The target is an archaeal MPN domain-containing protein.

Target sequence: MSKMEKVNYHTKRYPKGSDMYTIKEHNGEKVSSPEAAAKVFQDAMVGLDNEREHFFCLSVNTKNGQKSLDIISIGSLNANIVHPREVFYAAISNRAAAIIVAHNHPSGDPNPSQNDVDISRKLMETSRIIGIELYDHIIFGPERFLSLKEQNLLM

Starting minibinder sequence: MTEEEKEFEKEMKEAKKFMKRLINRMSEKDLEKLLKILEEEEEELDEDSEIGKFFRMFKKLAKEKLKELKQ

Folding the sequences together gives this model.
């Protein structure tokens, strides 16, 4: 897709005034590796403000086919506040079998901050209780990415 | 009813079915943890927001299931 659509789909209703919205309706393309997931998120950044952190939730079906790519929050260069409730609101609304979350670092350096690790831990705890698996947390820039699962930081 | 309203209602019915499926897979211990989280989050949520309404429904379904398991 050469142009990313920024659309609040009427089948899902996010709070007015929030940063939450759906970027892309599902096309069923499989996401079966961190590299494939990173490509999805990197492509979604085309047309978005690279000076800001964006936190994404990609909902997938039981075959790892893409169901929905949603923005959960948009932050300043120094902070991105993510609550599990917004992530799982999106995931449940999409009837996700599992999710992959991601955020960009405007610097392009994908190394996680302690805050990034803490967010992943909170999301993992919630995912275990709710029963929607959290496959990975991808941190990315335009050219690079880091999978917290591959770094043994998805706990 | 508009086409958008019909589609939204259809999606909400499917989301409720999905919530029930999630809850039916939860252990009594998991339901107790979920309810604790939802009750703590309730203090910070706008009751009239879409997210608030959504999690109030989730909480109701979880309470009903927990009551069933404790019989």
């Amino acid at each position: 897709m050469s142009k990313m659509e920024k659309v609040n789909y009427h089948t899902k209703r996010y709070p007015k005034g929030s940063d939450m919205y759906t970027i892309k309706e599902h096309n069923g393309e499989k996401v079966s590796s961190p590299e494939a997931a990173a490509k999805v998120f990197q492509d979604a950044m085309v047309g978005l403000d690279n000076e800001r952190e964006h936190f994404f939730c990609l909902s997938v079906n039981t075959k790892n086919g893409q169901k929905s790519l949603d923005i959960i929050s948009i932050g300043s260069l120094n902070a991105n506040i993510v609550h599990p409730r917004e992530v799982f609101y999106a995931a449940i609304s999409n009837r996700a079998a599992a999710i992959i979350v991601a955020h960009n670092h405007p610097s392009g350096d994908p190394n996680p901050s302690q805050n990034d690790v803490d967010i992943s831990r909170k999301l993992m705890e919630t995912s275990r209780i709710i029963g929607i698996e959290l496959y990975d947390h991808i941190i990315f820039g335009p050219e690079r990415f880091l999978s917290l699962k591959e770094q043994n930081l998805l706990m | 009813m508009t086409e958008e309203e019909k589609e939204f209602e259809k999606e909400m019915k499917e989301a409720k079915k999905f919530m029930k499926r999630l809850i039916n897979r939860m252990s009594e211990k998991d339901l107790e943890k979920l309810l604790k989280i939802l009750e703590e989050e309730e203090e910070e949520l706008d009751e009239d927001s879409e997210i608030g309404k959504f999690f109030r429904m989730f909480k109701k379904l979880a309470k009903e299931k927990l009551k069933e398991l404790k019989q």

All structures and outcomes here come from computation, not from measurement.

## Mutant 1

Q: Relative to the starting sequence, is the Ala15His/Leu22Met mutant predicted to be a tighter or a looser binder?

A: Looser. The binder's Ala15 only grazes the target's Arg95, whereas histidine rests against Ser93. At binder position 22, methionine keeps the target's Ile92 but trades Ile132 for Ile130. Binder Glu11 also loses target Thr11. Neither substitution can be blamed alone, and the starting design remains the parent sequence.

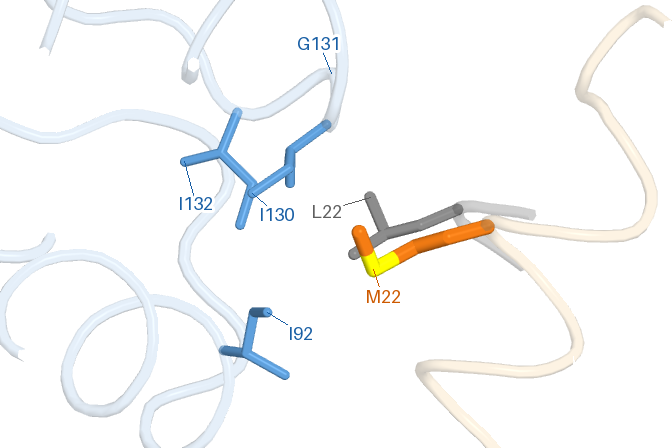
Leu22Met, with the old side chain in gray, the new one in orange, and the target's Ile92, Ile130 and Ile132 in blue. These views use one predicted model apiece and draw its polar contacts as dashes; a bond that most other predictions lack is treated as absent in the text.

## Mutant 2

Q: What is the predicted binding consequence of Glu50Asp?

A: None. Glutamate in the binder's third helix lies against the target's Arg13, while the shorter aspartate just brushes Tyr89. That arginine contact appears dispensable, and the parent sequence stays.

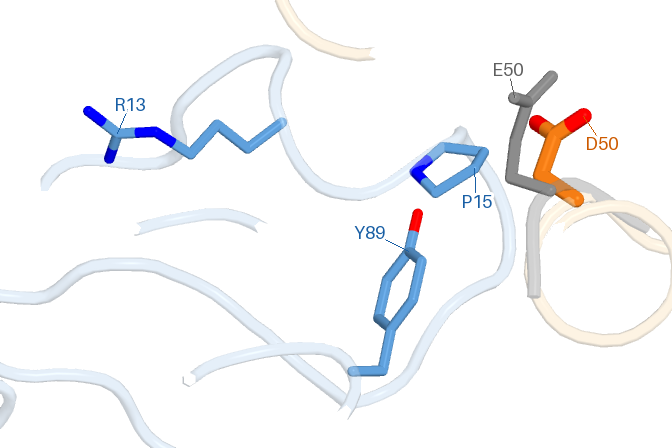
Glu50Asp beside the target's Arg13, Pro15 and Tyr89.

## Mutant 3

Q: Which better describes Glu11Met in the prediction: a stronger binder than the parent sequence, or a weaker one?

A: A stronger binder. In the binder's first helix, Glu11 touches the target's Thr11 and forms a salt bridge with Arg95. Methionine instead settles against the target's Arg13 and Tyr89. Meanwhile, binder Glu14 takes over the salt bridge, and binder Ile51 reaches target Glu86. The gain plausibly comes from adding nonpolar contact while Arg95 stays paired. Glu11Met is carried forward.

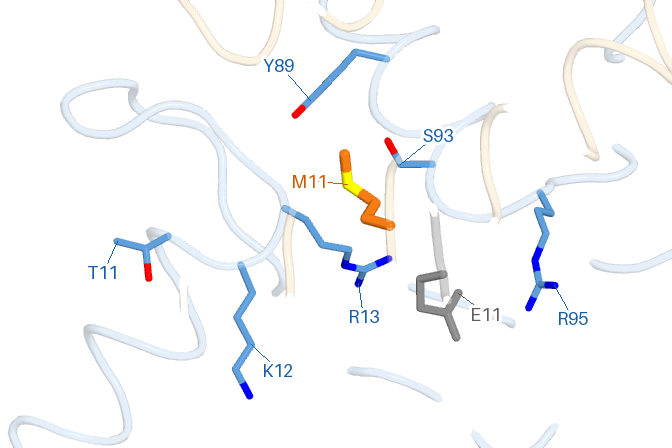
Glu11Met among the target's Thr11, Arg13, Tyr89 and Arg95.

## Mutant 4

Q: Is Lys33Leu/Glu50Gln expected to bind more tightly or more loosely than the parent sequence?

A: Neither; predicted affinity is about the same. At position 33 in the binder's second helix, lysine and leucine both meet the target's Ile129, suggesting that either hydrocarbon chain serves. Binder Gln50, like the glutamate, only skims the target's Tyr14, Pro15 and Tyr89. Neither substitution is kept.

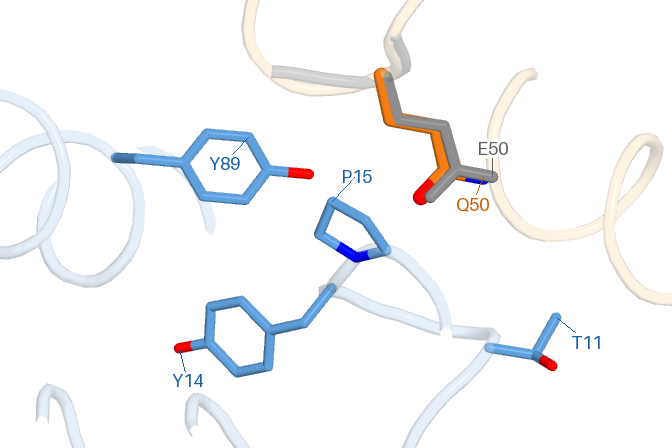
Glu50Gln near the target's Tyr14, Pro15 and Tyr89.

## Mutant 5

Q: With Met11 now in the binder, what verdict describes the modelled effect of Glu50Asp on binding?

A: None. Aspartate replaces glancing contacts with a salt bridge to the target's Arg13, and binder Leu34 picks up target Ile129. Charge pairs near water often add little, which may apply here. The binder retains Glu50.

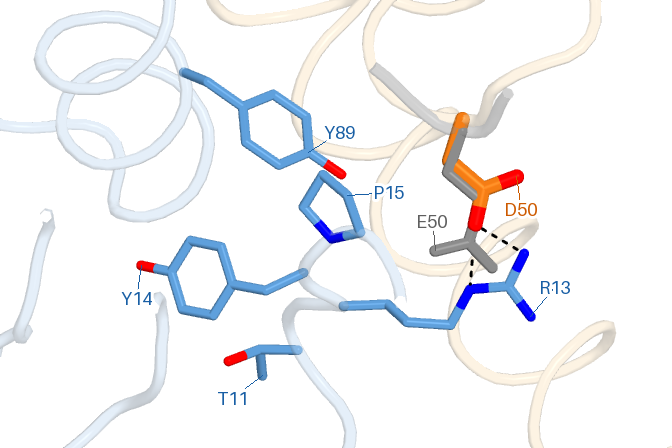
Glu50Asp with the target's Arg13, Tyr14, Pro15 and Tyr89.

## Mutant 6

Q: Does Glu14Asp make a stronger or a weaker predicted binder than the parent sequence?

A: Neither; it is predicted to bind about equally. Both acids at this first-helix position pair with the target's Arg95, whose flexible side chain can probably accommodate the shorter reach. The parent sequence is unchanged.

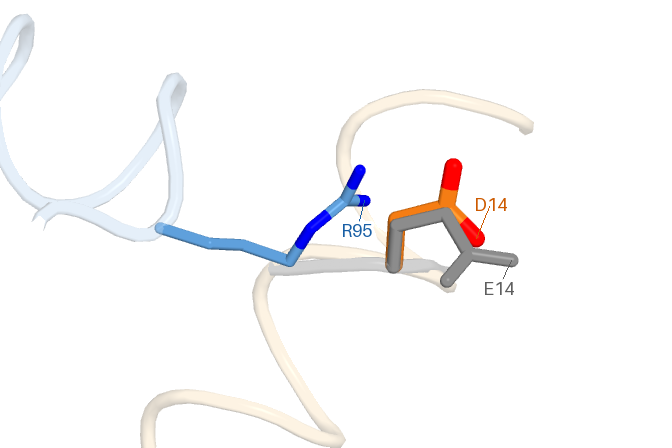
Glu14Asp and the target's Arg95.

## Mutant 7

Q: Relative to the parent sequence, is Ile51Met modelled as a tighter or a looser binder?

A: Tighter. From the binder's third helix, isoleucine contacts the target's Pro15, Glu86 and Tyr89. Methionine holds on to these and adds Arg85. Its longer, unbranched side chain may follow the target's surface more closely, reaching the hydrocarbon stem of the arginine. Ile51Met joins the parent sequence.

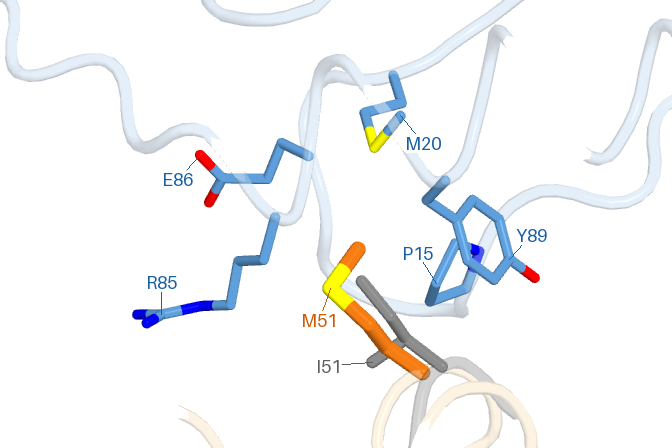
Ile51Met among the target's Pro15, Arg85, Glu86 and Tyr89.

## Mutant 8

Q: What verdict sums up the computed binding consequence of Phe18Val?

A: Decline. Phe18, in the binder's first helix, spans the target's Ile92, Arg95 and Ile132. The smaller valine misses Ile132, and binder Met19 loses target Ile92. New contacts from the binder's Leu22, Leu34 and Ile37 do not make up the difference, suggesting that this largely hydrophobic patch needs a broad side chain. Phenylalanine stays.

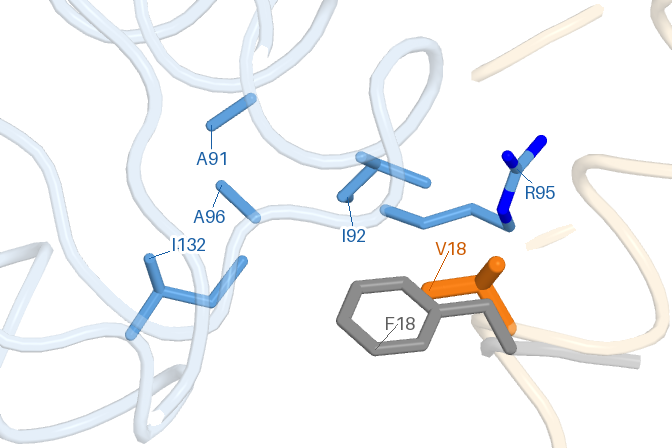
Phe18Val facing the target's Ile92, Arg95 and Ile132.

## Mutant 9

Q: Is Phe58Asp better described as a stronger or a weaker predicted binder than the parent sequence?

A: A far weaker one. Phe58, in the binder's third helix, sits against the target's Ile92, while aspartate finds no lasting partner on the target. Putting a charge in this nonpolar setting is probably costly and may also disturb the binder's own core. The substitution is dropped.

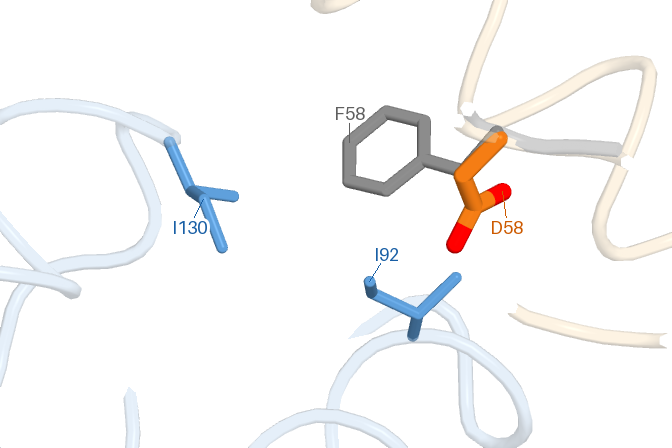
Phe58Asp with the target's Ile92 and Ile130.

## Mutant 10

Q: Is Leu34Gln expected to bind more tightly or more loosely than the parent sequence?

A: Much more loosely. Leu34, in the binder's second helix, hardly reaches the target's Ile129 and Ile130. Glutamine makes fuller contact with Ile129, but binder Phe58 loses target Ile92. These contacts do not readily explain so large a fall; leucine may help hold the binder's helices in place. It is retained.

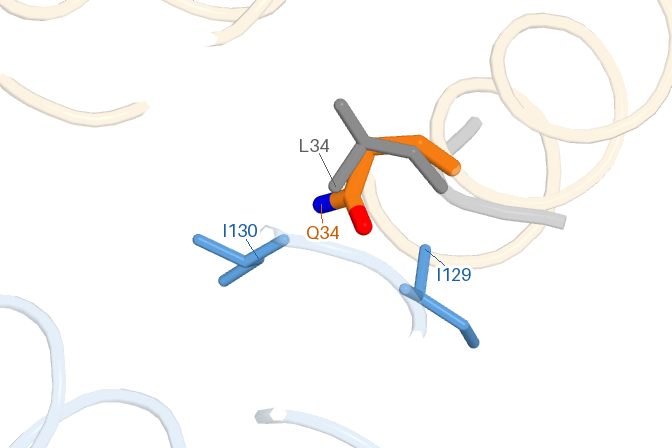
Leu34Gln beside the target's Ile129 and Ile130.

## Mutant 11

Q: What is the predicted effect of Leu22Ile/Leu45Met on binding?

A: Decline. Binder residue 22 shifts from the target's Ile132 to Ile130, while binder Met26 moves from Ile130 to Ile129. At binder loop position 45, both side chains touch the target's Arg85. Isoleucine's different branching may upset the fit, although the substitutions are not tested separately. Both are discarded.

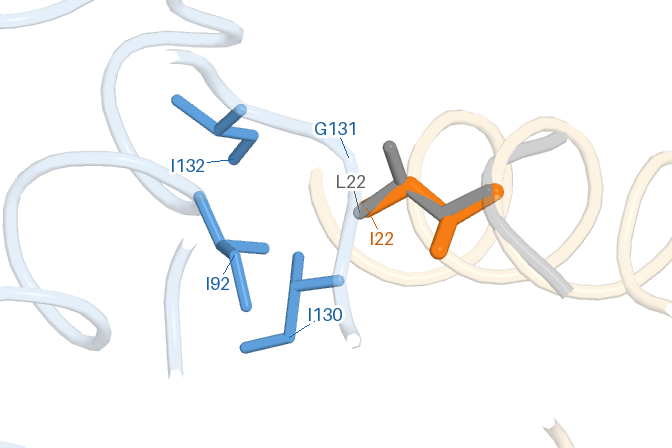
Leu22Ile near the target's Ile92, Ile130 and Ile132.

## Mutant 12

Q: Which better describes Glu4Tyr/Glu41Asp as modelled: stronger than the parent sequence, or weaker?

A: Neither; predicted binding is roughly equivalent. Early in the binder's first helix, Tyr4 gives up a salt bridge to the target's Lys16, but leans on Lys12 and Lys16 and hydrogen-bonds to the Tyr14 backbone. In the second helix, binder Asp41 preserves the salt bridge to target Arg85 but loses a hydrogen bond to His83. Gains and losses may cancel, and neither substitution is kept.

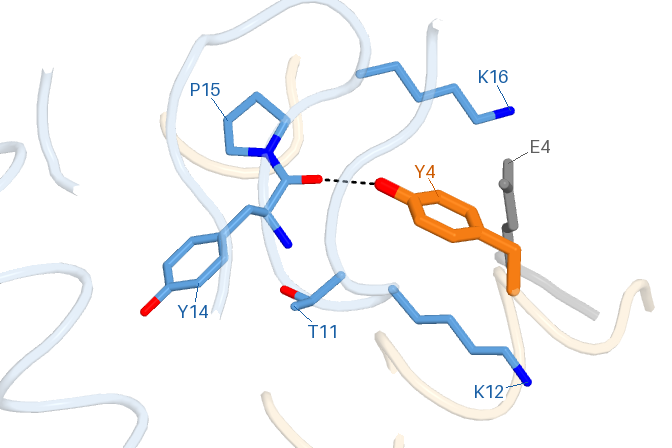
Glu4Tyr alongside the target's Lys12, Tyr14 and Lys16.

## Mutant 13

Q: Relative to the parent sequence, is Phe18Tyr/Leu22Glu a tighter or a looser predicted binder?

A: Far looser. Binder Tyr18 keeps the target's Ile92 and Ile132, loses Arg95 and hydrogen-bonds to the Ile130 backbone. Binder Glu22 gives up leucine's contact with target Ile132 and only grazes Ile130 and Gly131. The binder's Glu4, Met26 and Met51 also lose interactions. An acid beside the target's isoleucines is a plausible cause, though it is not tested alone. The parent sequence stands.

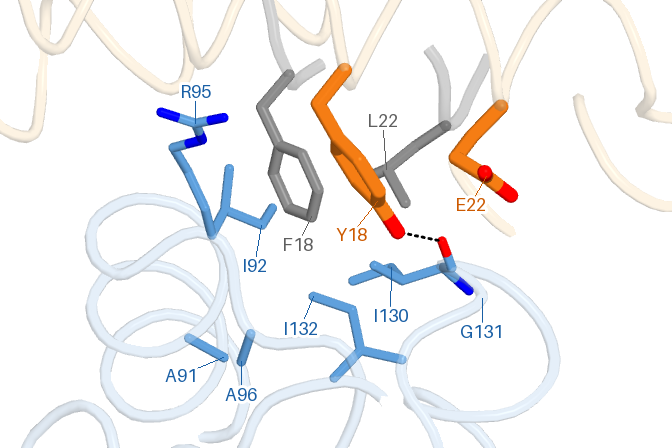
Phe18Tyr and Leu22Glu with the target's Ile92, Arg95, Ile130 and Ile132.

## Mutant 14

Q: What verdict describes the computed binding consequence of Glu41Trp/Phe55Tyr?

A: Improvement. Binder residue 41 gives up its hydrogen bond to the target's His83 and its salt bridge to Arg85, and instead lays a broad ring against Pro84, Arg85 and Thr126. In the third helix, binder Tyr55 keeps phenylalanine's contacts with target Arg85 and Tyr89 and adds hydrogen bonds to their backbone. The binder's Leu34 and Ile37 also engage target Ile129. Wider packing, the new hydroxyl or both could be responsible, and the pair is carried forward.

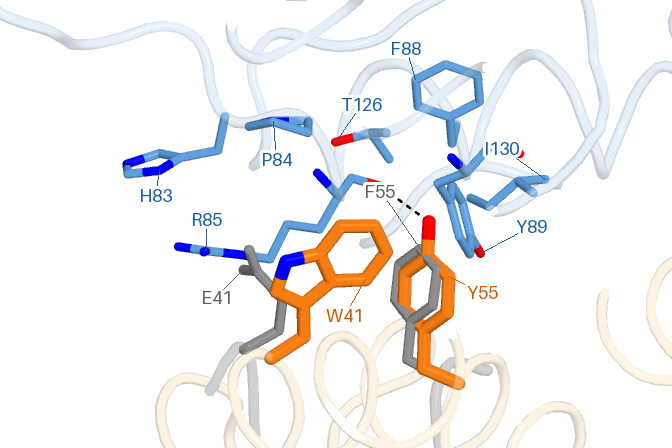
Glu41Trp and Phe55Tyr among the target's His83, Pro84, Arg85, Tyr89 and Thr126.

## Mutant 15

Q: Is Phe18Tyr/Met26Lys predicted to be a stronger or a weaker binder than the new parent sequence?

A: Neither; it comes out about level. Binder Tyr18 retains the target's Ile92, Arg95 and Ile132 and hydrogen-bonds to the Ala96 backbone. In a binder loop, Lys26 exchanges packing against target Ile130 for hydrogen bonds to the Ile129 and Ile130 backbone. Tyrosine's tolerance here points toward Leu22Glu as the trouble in mutant 13. Neither substitution is adopted.

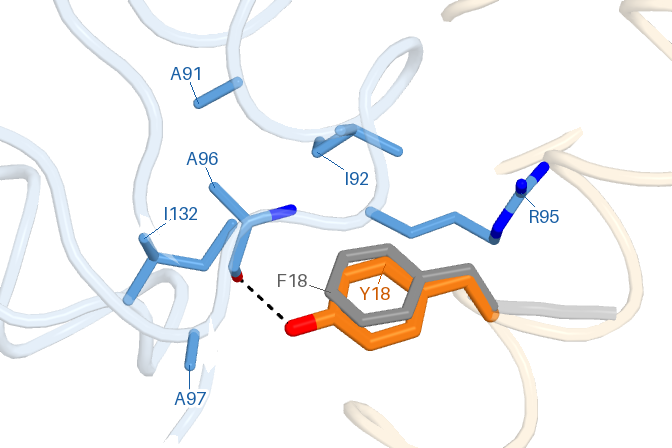
Phe18Tyr beside the target's Ile92, Arg95, Ala96 and Ile132.

## Mutant 16

Q: Is Met11Tyr expected to bind more tightly or more loosely than the parent sequence?

A: Neither; modelled affinity is similar. Binder Met11 now rests against the target's Arg13 and Ser93. Tyrosine keeps both, adds Tyr89 and hydrogen-bonds to Tyr89 and Ser93, while binder Glu50 pairs with target Arg13. The extra contacts bring no clear benefit, so a large uncharged side chain may be enough. Methionine stays.

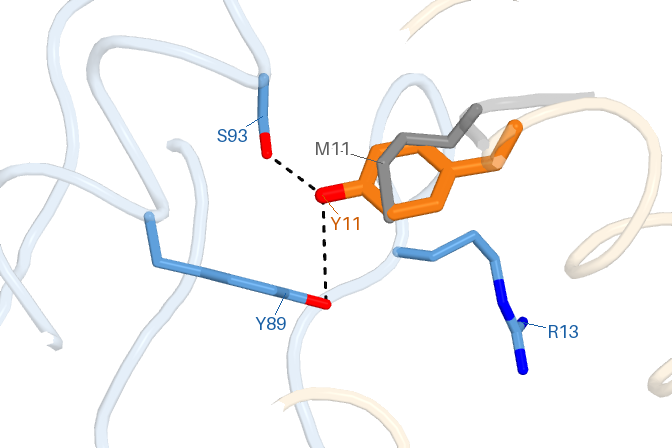
Met11Tyr with the target's Arg13, Tyr89 and Ser93.

## What the predictions favor

The best design is mutant 14, which carries Glu11Met, Glu41Trp, Ile51Met and Phe55Tyr. It is predicted to bind far better than the starting sequence, and its interface is modelled with confidence.

Final sequence: MTEEEKEFEKMMKEAKKFMKRLINRMSEKDLEKLLKILEEWEEELDEDSEMGKFYRMFKKLAKEKLKELKQ

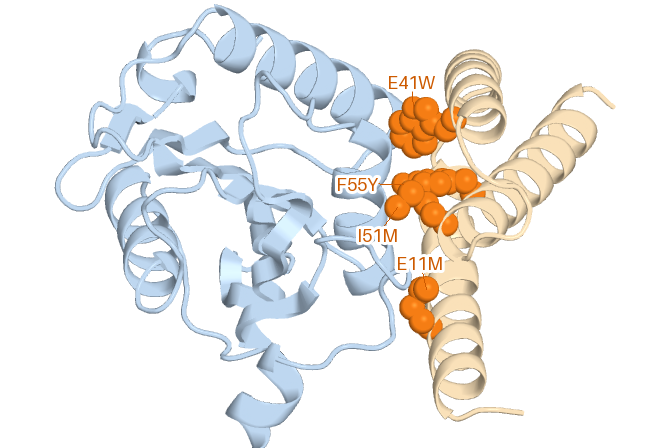
The final complex, with the target in pale blue, the binder in pale orange and the side chains that differ from the start as orange spheres.

The predictions favor hydrophobic cover for the target's Ile92, Ile129, Ile130 and Ile132. On the binder, that means an aromatic ring at position 18, phenylalanine at 58, and leucine at 34 and probably 22. Around the target's Arg85 and Tyr89, they favor binder Met51 and the pairing of Trp41 with Tyr55. Near the target's Arg13, binder position 11 does well with a large uncharged residue, either methionine or tyrosine.

Binder position 14 accepts either acid and position 50 tolerates several polar residues, while extra salt bridges or hydrogen bonds do not reliably improve predicted binding. The substitutions to avoid are those that shrink the binder's Phe18 or, above all, put polar or charged groups in place of its Leu34, Phe58 and probably Leu22.